Target, putative selenoprotein W 2a from Amblyomma (possibly one domain of it): MRLRPRFEDLKRRILAKVPHATVTGATGRTRSFEVEINGVAVYSKLKNDRFPNFEEVVTRVLEASEGKPVQPVTGTQ

Starting design, an antibody Fv: VH: EVKLLESGPGLVAPSESLSITCTISGFSLANNNISWIRQPPGKGLEWLGVILPGGQTFFNSLFKSRLSITRDNSKSQVFLEMDSLQTDDTAMYYCAKLSSSPDGPYWGQGTSVTVSS VL: EIVMTQSPKFMSTSIGDRVNITCKATQNVLEFVTWYQQKPGQSPQALIFLADERATGVPARFTGSGSGTDFTLTINNVKSEDLADYFCLQLTQRPKTFGSGTKLEIK

The predicted pose of the binder on its target:
């Protein structure tokens, strides 16, 4: 499965809730999808073998934008 | 090839300021975090702070009032400024892309800074 | 701040031995631990990321294990080139924190 559509979907969801967020991605190892929020590792598809729950990622980004501590994403899709 | 290279003054007098430049190639500075880390002689590593793709910075609270991290994406450079240096700020200073990604963290070779009267 | 308590501080071992180096975190860091090797005069080099995934080019005799708060780096069949300091790093919380280090010496 190509990872770029997943990144664009997640980016769109984040910006819908947190319009000021800076959302970046880069090509990495095949089948990886590693997520950091404000420089803090929150999810690894490499370890979980599944994409993160995108709504949970959005929630964590929103919480961070409000100054709350960054918390991990534990849900999968 | 990914490369990070630190350039600094070498010797700094007590109470003076430190400026170090990290020059990056082989990846986009605009898309990546860059951290600063130091290692005093014979001691462990201390994380100083980070600059994020959007330009936001976070600092270790032990150093927060003395640190500034800025960047110039067009030159692929990140800058560390540290004020009011004392002799215990003597260390090797590194810039690094710290990552949990399988494409690895990458570190510069480090630049030595000695604070001496 | 998450403290990474590393042990042992010093290890003297013989070629061919198995060495275990541990890091214990004061809070859950999930799998977000990287192990570094730092040879004399060099910058740190990643060995293991995500607690148990070897970095590219790292020999299979290096293995990582653990999750949550307890992590172990194992060096099987120690070789002379393994003379180095070893550090863990947690990536789950700012400030990022390193273990205090283990100096591995070869008899």
């Amino acid at each position: 499965m190509r990872l770029r559509p997943r990144f664009e979907d997640l980016k769109r969801r984040i910006l819908a809730k947190v319009p000021h967020a800076t959302v970046t991605g880069a090509t990495g190892r095949t089948r990886s999808f590693e997520v950091e929020i404000n420089g803090v590792a929150v999810y690894s598809k490499l370890k979980n073998d599944r994409f993160p729950n995108f709504e949970e990622v959005v929630t964590r980004v929103l919480e961070a934008s409000e100054g709350k501590p960054v918390q991990p994403v534990t849900g999968t899709q | 090839e990914v490369k990070l290279l630190e350039s600094g003054p070498g010797l700094v007098a007590p109470s003076e300021s430190l400026s170090i430049t990290c020059t990056i190639s082989g990846f986009s500075l605009a898309n990546n975090n860059i951290s600063w880390i130091r290692q005093p002689p014979g001691k462990g590593l201390e994380w100083l702070g980070v600059i994020l793709p959007g330009g936001q910075t976070f600092f270790n609270s032990l150093f927060k009032s003395r640190l500034s991290i800025t960047r110039d994406n067009s030159k692929s450079q990140v800058f560390l400024e540290m004020d009011s240096l004392q002799t215990d700020d003597t260390a090797m200073y590194y810039c690094a892309k710290l990552s949990s990604s399988p494409d690895g963290p990458y570190w510069g070779q480090g630049t030595s800074v000695t604070v001496s009267s | 701040e998450i403290v990474m308590t590393q042990s042992p501080k010093f290890m003297s071992t013989s070629i061919g031995d198995r060495v275990n180096i541990t890091c214990k975190a004061t809070q859950n860091v999930l799998e977000f631990v990287t192990w570094y090797q730092q040879k004399p005069g060099q910058s740190p080099q990643a060995l293991i990321f995500l607690a148990d995934e070897r970095a590219t080019g790292v020999p299979a005799r290096f293995t990582g294990s653990g999750s949550g708060t307890d992590f172990t780096l194992t060096i099987n069949n120690v070789k002379s080139e393994d003379l180095a300091d070893y550090f863990c790093l947690q990536l789950t919380q700012r400030p990022k924190t390193f273990g205090s280090g283990t100096k591995l010496e070869i008899k």

The site centres on the target's strand residues Glu34 to Glu36 and Val40 to Ser44, with Asn38 and Gly39 between them. Around these lie helical Leu46 and Lys47 and loop residues including His20, Thr22, Thr24, Arg29 and Pro72. Numbering is sequential along each chain, not by an antibody convention.

Every structure and outcome here is computed; binding was never measured. The starting design has no reliable predicted position on the target, so its contacts are unknown.

## Variant 1

The first variant combines heavy-chain L52G with light-chain D52Y + L91V. It scores below the start and has no dependable placement. Trimming two leucines and removing a charge may each matter, but their effects cannot be separated.

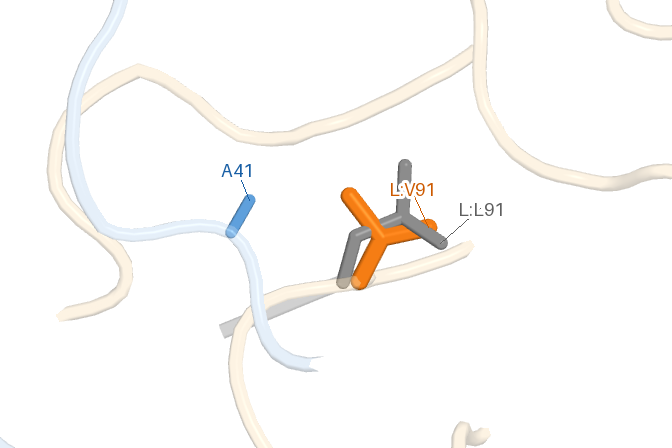
Light-chain L91V near target Ala41, with the old side chain gray, the new one orange and the target blue. The close-ups each come from a single predicted structure, whose polar contacts are dashed; the description keeps to bonds found in a majority of the models.

## Variant 2

Heavy-chain P53Q + L98V + P102A replaces two prolines and shortens a leucine. The calculation disfavors it, and placement stays uncertain. Proline restrains the backbone, so loosened loops are one possible cause.

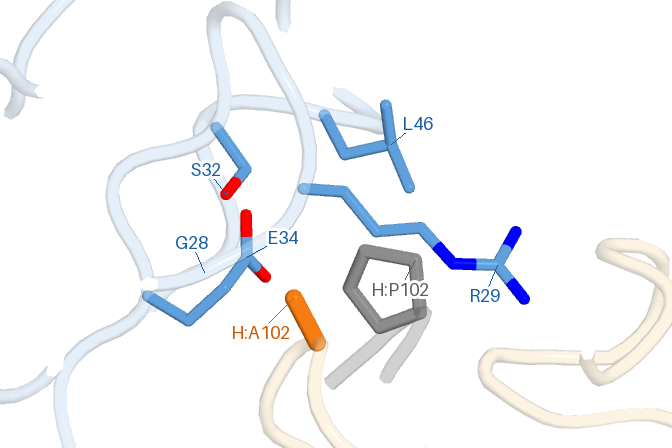
Heavy-chain P102A with target Arg29, Glu34 and Leu46.

## Variant 3

Heavy-chain F58T + P102E, with light-chain L50I, removes an aromatic ring, adds a negative charge and moves a side-chain branch toward the backbone. The result is a poorer predicted binder, with no trustworthy contacts to explain why.

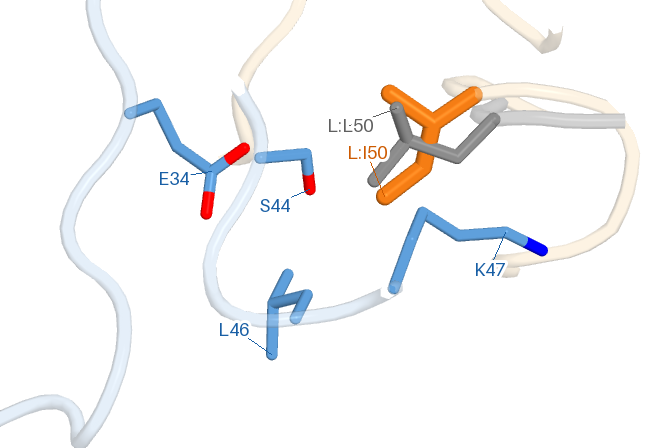
Light-chain L50I beside target Ser44, Leu46 and Lys47.

## Variant 4

Light-chain F32Y + L50V adds a hydroxyl to a ring in CDR-L1 and shortens a side chain in CDR-L2. Although conservative, the pair is predicted to be damaging. The complex remains too uncertain to implicate either mutation.

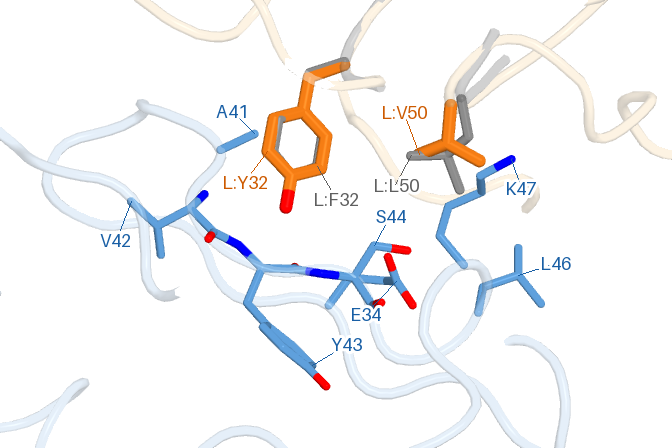
Light-chain F32Y + L50V with target Ala41 to Ser44, Leu46 and Lys47.

## Variant 5

Heavy-chain G54L + F58L + P102K places two leucines in CDR-H2 and a positive charge in CDR-H3. By the model, this variant is less likely to bind than the start, and no clear interface emerges.

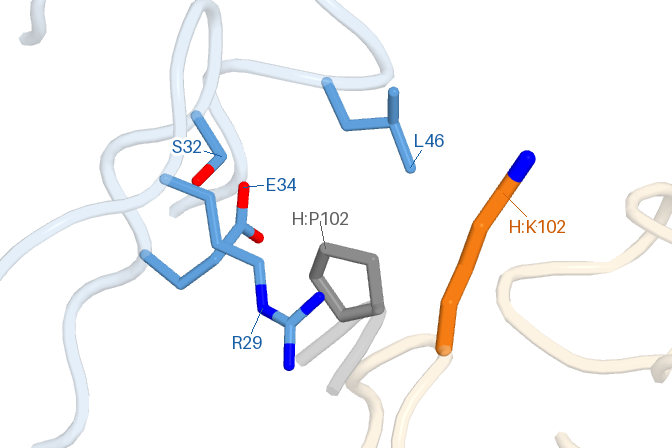
Heavy-chain P102K near target Arg29, Glu34 and Leu46.

## Variant 6

Heavy-chain P53V + P102F exchanges two prolines for larger hydrophobic residues, while light-chain E31D shortens an acid. The set is predicted to be tolerated, but is not kept. Matching a start that has no settled position says little about these residues.

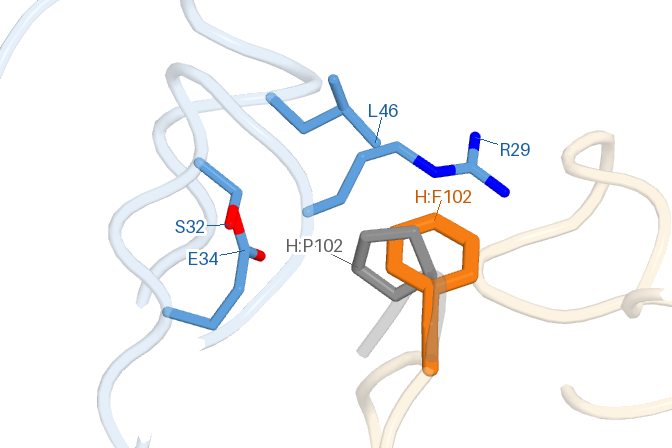
Heavy-chain P102F among target Arg29, Glu34 and Leu46.

## Variant 7

Light-chain L50V + L91I turns two leucines into beta-branched residues. It scores below the start, again without a reliable placement. Shape may matter here, since both positions stay hydrophobic.

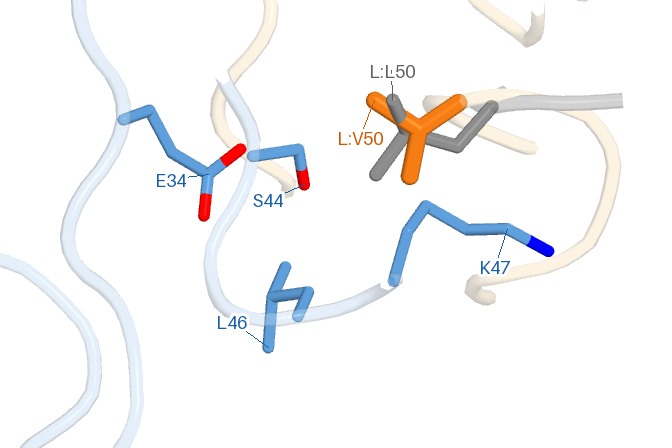
Light-chain L50V with target Ser44, Leu46 and Lys47.

## Variant 8

Heavy-chain Q56Y adds a ring, and light-chain E31Q + F32N replaces an acid and a ring with amides. The calculation disfavors the combination. With the complex unresolved, the cause stays open.

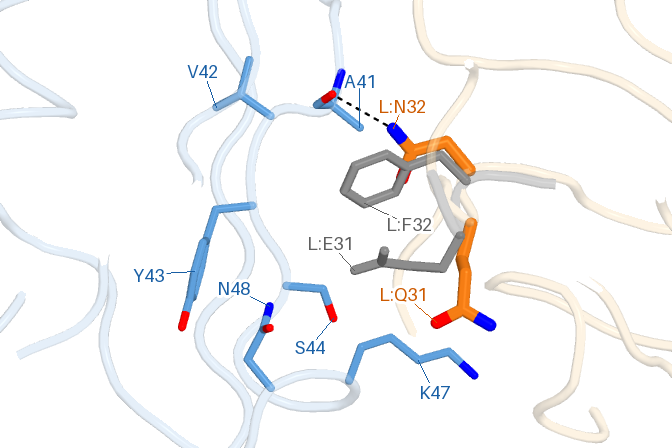
Light-chain E31Q + F32N near target Ala41 to Ser44 and Lys47.

## Variant 9

Heavy-chain N33L accompanies light-chain E53I + T92R; none of the old residues has a known partner. The variant scores about level with the start and is set aside, although contacts can now be read.

Light-chain Arg92 hydrogen-bonds to the target's Val70 backbone and rests on its Pro72. Heavy-chain Leu33 only grazes target Glu36 and Gly39, as light-chain Ile53 does target Arg29, Leu46 and Lys47. Such light contact may be too little to help.

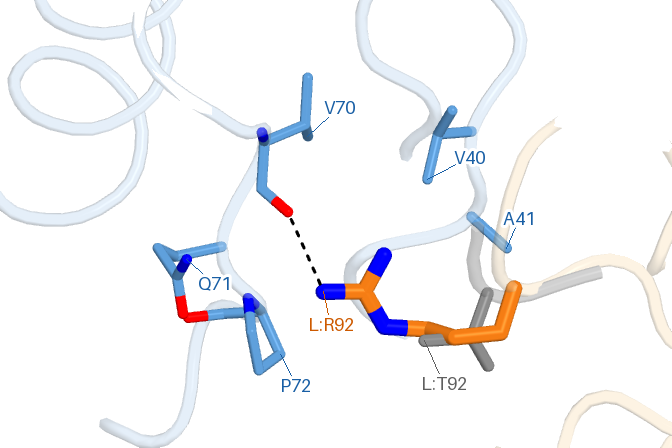
Light-chain T92R with target Val70, Gln71 and Pro72.

## Variant 10

Still from the start, heavy-chain L52S + D103S and light-chain L30T introduce three small hydroxyl residues. This is a poorer predicted binder. Hydrophobic surface and a charge are lost, but no dependable structure shows which matters.

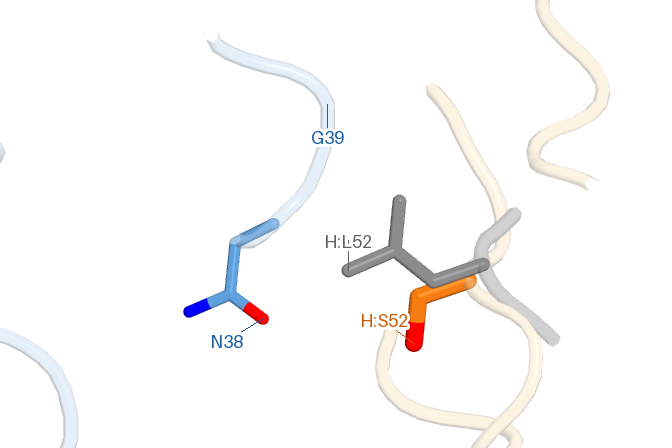
Heavy-chain L52S beside target Asn38 and Gly39.

## Variant 11

Heavy-chain S100H, in CDR-H3, joins light-chain E53Y + R94Q, again at positions with no established contacts. The combination is predicted to be advantageous and becomes the best design so far.

Heavy-chain His100 hydrogen-bonds to target Glu34, Glu36 and the Tyr43 backbone, and lies against both glutamates and Ala41. Light-chain Tyr53 meets target Leu46, while light-chain Gln94 bonds to the target's Asn38 backbone and covers its Val40. Histidine plausibly suits this acidic strand surface by offering both a flat ring and hydrogen-bond donors, though the three mutations share the credit.

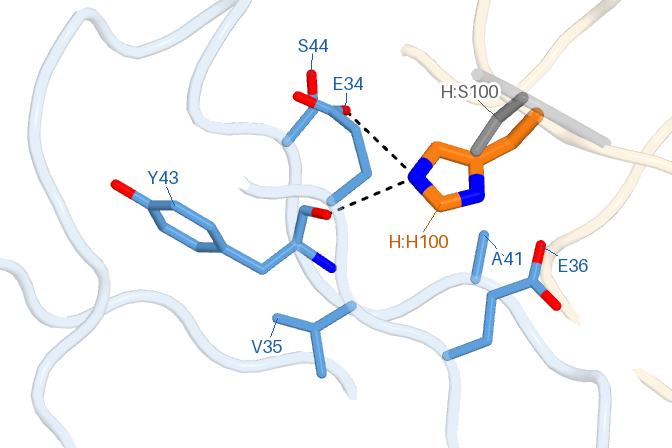
Heavy-chain S100H among target Glu34, Glu36, Ala41 and Tyr43.

## Variant 12

Heavy-chain S101A and light-chain Y53I + L91M are applied to variant 11. There, heavy-chain Ser101 touches target Glu34, light-chain Tyr53 touches target Leu46, and light-chain Leu91 makes a backbone-to-backbone hydrogen bond with target Ala41. The predicted outcome is essentially unchanged, and variant 11 stays.

Ala101 and Met91 preserve the old contacts, whereas Ile53 merely brushes target Arg29, Leu46 and Lys47. The bond at light-chain 91 uses no side-chain atoms, which probably explains its survival.

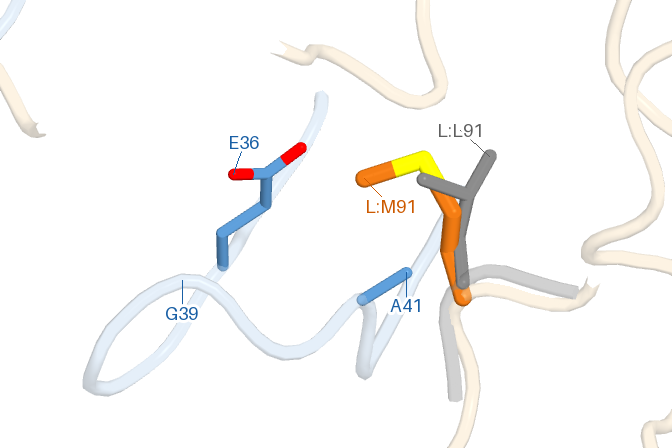
Light-chain L91M near target Glu36, Gly39 and Ala41.

## Variant 13

Heavy-chain L52N + S101A and light-chain Y53I repeat two of those mutations and alter heavy-chain Leu52, which lies against target Asn38. The variant scores above variant 11 and replaces it.

Asn52 hydrogen-bonds to target Asn38, while Ala101 and Ile53 maintain contact with target Glu34 and Leu46. Heavy-chain Asn33 and Pro53 now reach target Asn38 and Thr22, respectively, and the light-chain Arg54 backbone bonds to target Arg29. Heavy-chain Asp103 leaves target Gly28. Pairing two amides is a plausible source of the gain, but the comparison with variant 12 does not isolate it, because light-chain 91 also differs.

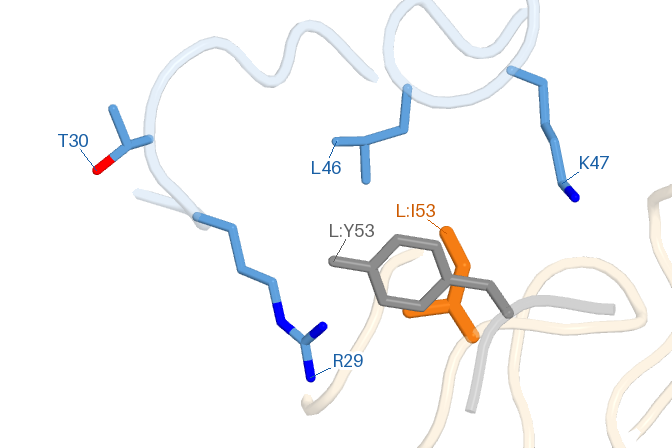
Light-chain Y53I with target Arg29, Leu46 and Lys47.

## Variant 14

Heavy-chain P102M alters a proline lying against target Arg29 and Leu46. Light-chain E31D + L91I changes the residues touching target Lys47 and bonding to the target's Ala41 backbone. By the model, the variant is far less likely to bind than variant 13.

Met102 retains Leu46 but loses Arg29, and light-chain Arg54 also loses its bond to that target arginine. Asp31 and Ile91 keep their contacts, with Ile91 adding packing against Ala41. Disruption around Arg29 may be responsible, although the light-chain mutations cannot be excluded.

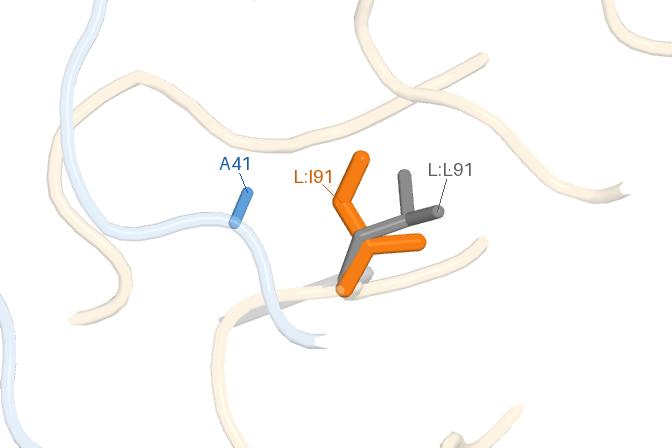
Light-chain L91I beside target Ala41.

## Variant 15

Heavy-chain G54N + G55N gives side chains to two CDR-H2 glycines that make no lasting target contact. The pair is predicted to be tolerated, without a gain, so variant 13 remains.

Asn54 hydrogen-bonds to target Thr22 and the His20 backbone. Asn55 finds no stable partner, and heavy-chain Asn33 loses target Asn38. The new bonds may be offset by that loss or by the cost of replacing flexible glycines.

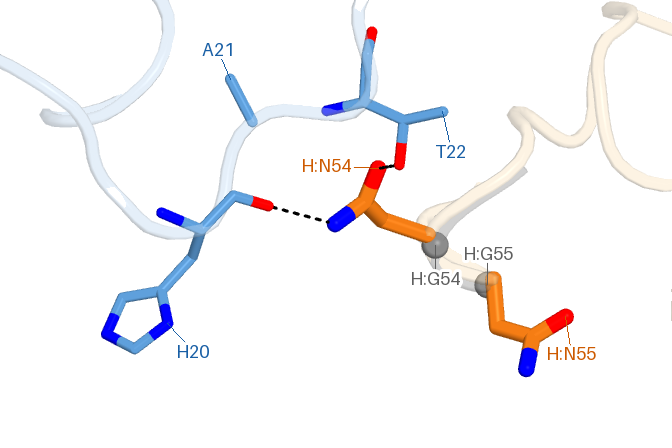
Heavy-chain G54N + G55N near target His20, Ala21 and Thr22.

## Variant 16

Light-chain L50V + D52G + K96G shrinks three interface residues. Leu50 lies against target Ser44, Leu46 and Lys47, with a backbone bond to the last. Asp52 forms a salt bridge with that lysine, and Lys96 bonds to the target's Gly39 backbone. The calculation strongly disfavors the variant.

Val50 and Gly52 keep only glancing contact, Gly96 has no steady partner, and heavy-chain His100 loses target Glu36. New packing on target Ala26, Arg29 and Gly39 evidently does not compensate. A weakened hold on Lys47 is a likely contributor, consistent with the earlier setbacks involving light-chain 50 and 52.

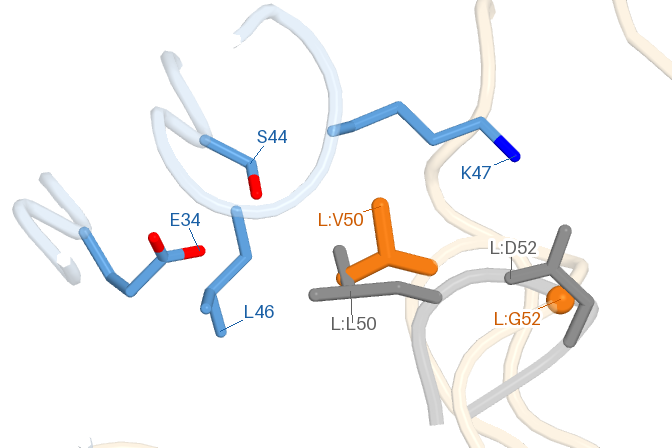
Light-chain L50V + D52G with target Ser44, Leu46 and Lys47.

## Variant 17

Heavy-chain G54N is paired with light-chain K96L. In variant 13, the glycine has no steady partner and the lysine bonds to the target's Gly39 backbone. The variant is a better predicted binder and becomes the best design so far.

Asn54 again bonds to target Thr22 and the His20 backbone. Leu96 scarcely reaches target Gly39, and heavy-chain His100 loses its hydrogen bond to target Glu34. Asn54 may pay off when heavy-chain Gly55 is retained, or leucine may suit its surroundings better than a charged lysine; the contacts do not decide between these readings.

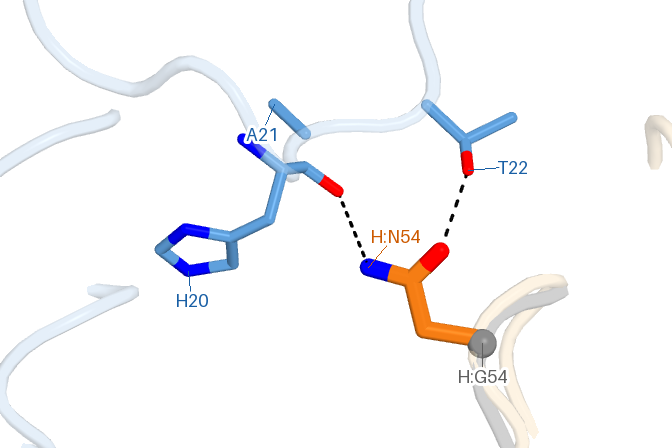
Heavy-chain G54N beside target His20, Ala21 and Thr22.

## Variant 18

Light-chain L30Q + D52L + R54P changes a leucine resting on target Pro72, the aspartate paired with target Lys47, and an arginine whose backbone bonds to target Arg29. The set is predicted to be highly damaging relative to variant 17.

Gln30 and Pro54 preserve their contacts, but Leu52 loses the target. Heavy-chain His100 regains its bond to target Glu34 yet leaves Val35, while heavy-chain Ser99 and Asp103 lose target Glu36 and Arg29, respectively. As in variant 16, removing the Lys47 salt bridge is a likely cause, though it is never tested alone.

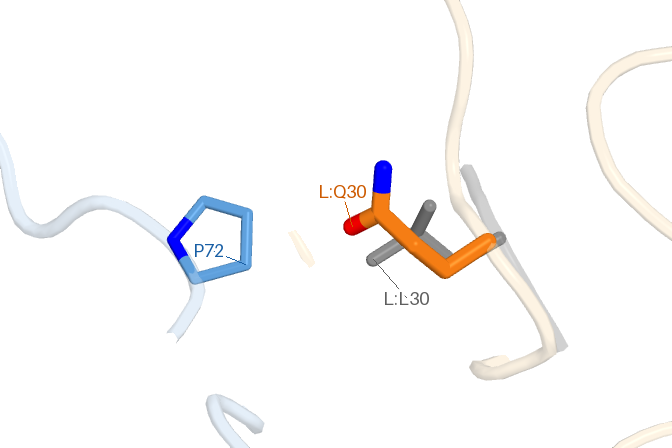
Light-chain L30Q against target Pro72.

## The resulting design

Variant 17 is the best overall, carrying heavy-chain L52N + G54N + S100H + S101A and light-chain E53I + R94Q + K96L. It is a far better predicted binder than the start, with an interface modelled at moderate confidence.

Final design: VH: EVKLLESGPGLVAPSESLSITCTISGFSLANNNISWIRQPPGKGLEWLGVINPNGQTFFNSLFKSRLSITRDNSKSQVFLEMDSLQTDDTAMYYCAKLSHAPDGPYWGQGTSVTVSS VL: EIVMTQSPKFMSTSIGDRVNITCKATQNVLEFVTWYQQKPGQSPQALIFLADIRATGVPARFTGSGSGTDFTLTINNVKSEDLADYFCLQLTQQPLTFGSGTKLEIK

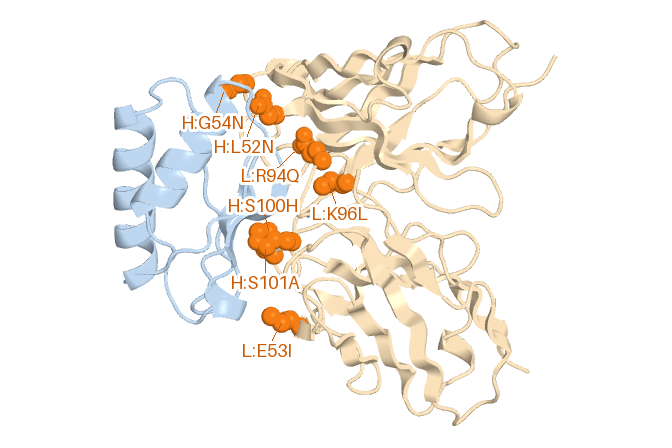
The whole final complex, with the target pale blue, the binder pale orange and side chains differing from the start as orange spheres.

On the target's strands, the predictions favor hydrogen-bonding side chains facing Glu36, here heavy-chain Ser99 and His100. They also favor an aromatic ring over target Ala41 to Tyr43, supplied by light-chain Phe32, and backbone pairing between light-chain 91 and target Ala41.

At the target's polar loops, they favor neutral amides: heavy-chain Asn52 and light-chain Gln94 at Asn38, and heavy-chain Asn54 at His20 and Thr22. Its basic residues are matched by acids, with light-chain Asp52 at Lys47 and heavy-chain Asp103 at Arg29. Target Leu46 takes nonpolar packing from light-chain Leu50 and Ile53 and heavy-chain Pro102.

The predictions argue against removing light-chain Asp52, replacing light-chain Leu50 with a beta-branched residue, or loosening the contacts around target Arg29. Because every variant combines mutations, these preferences remain inferences about individual positions.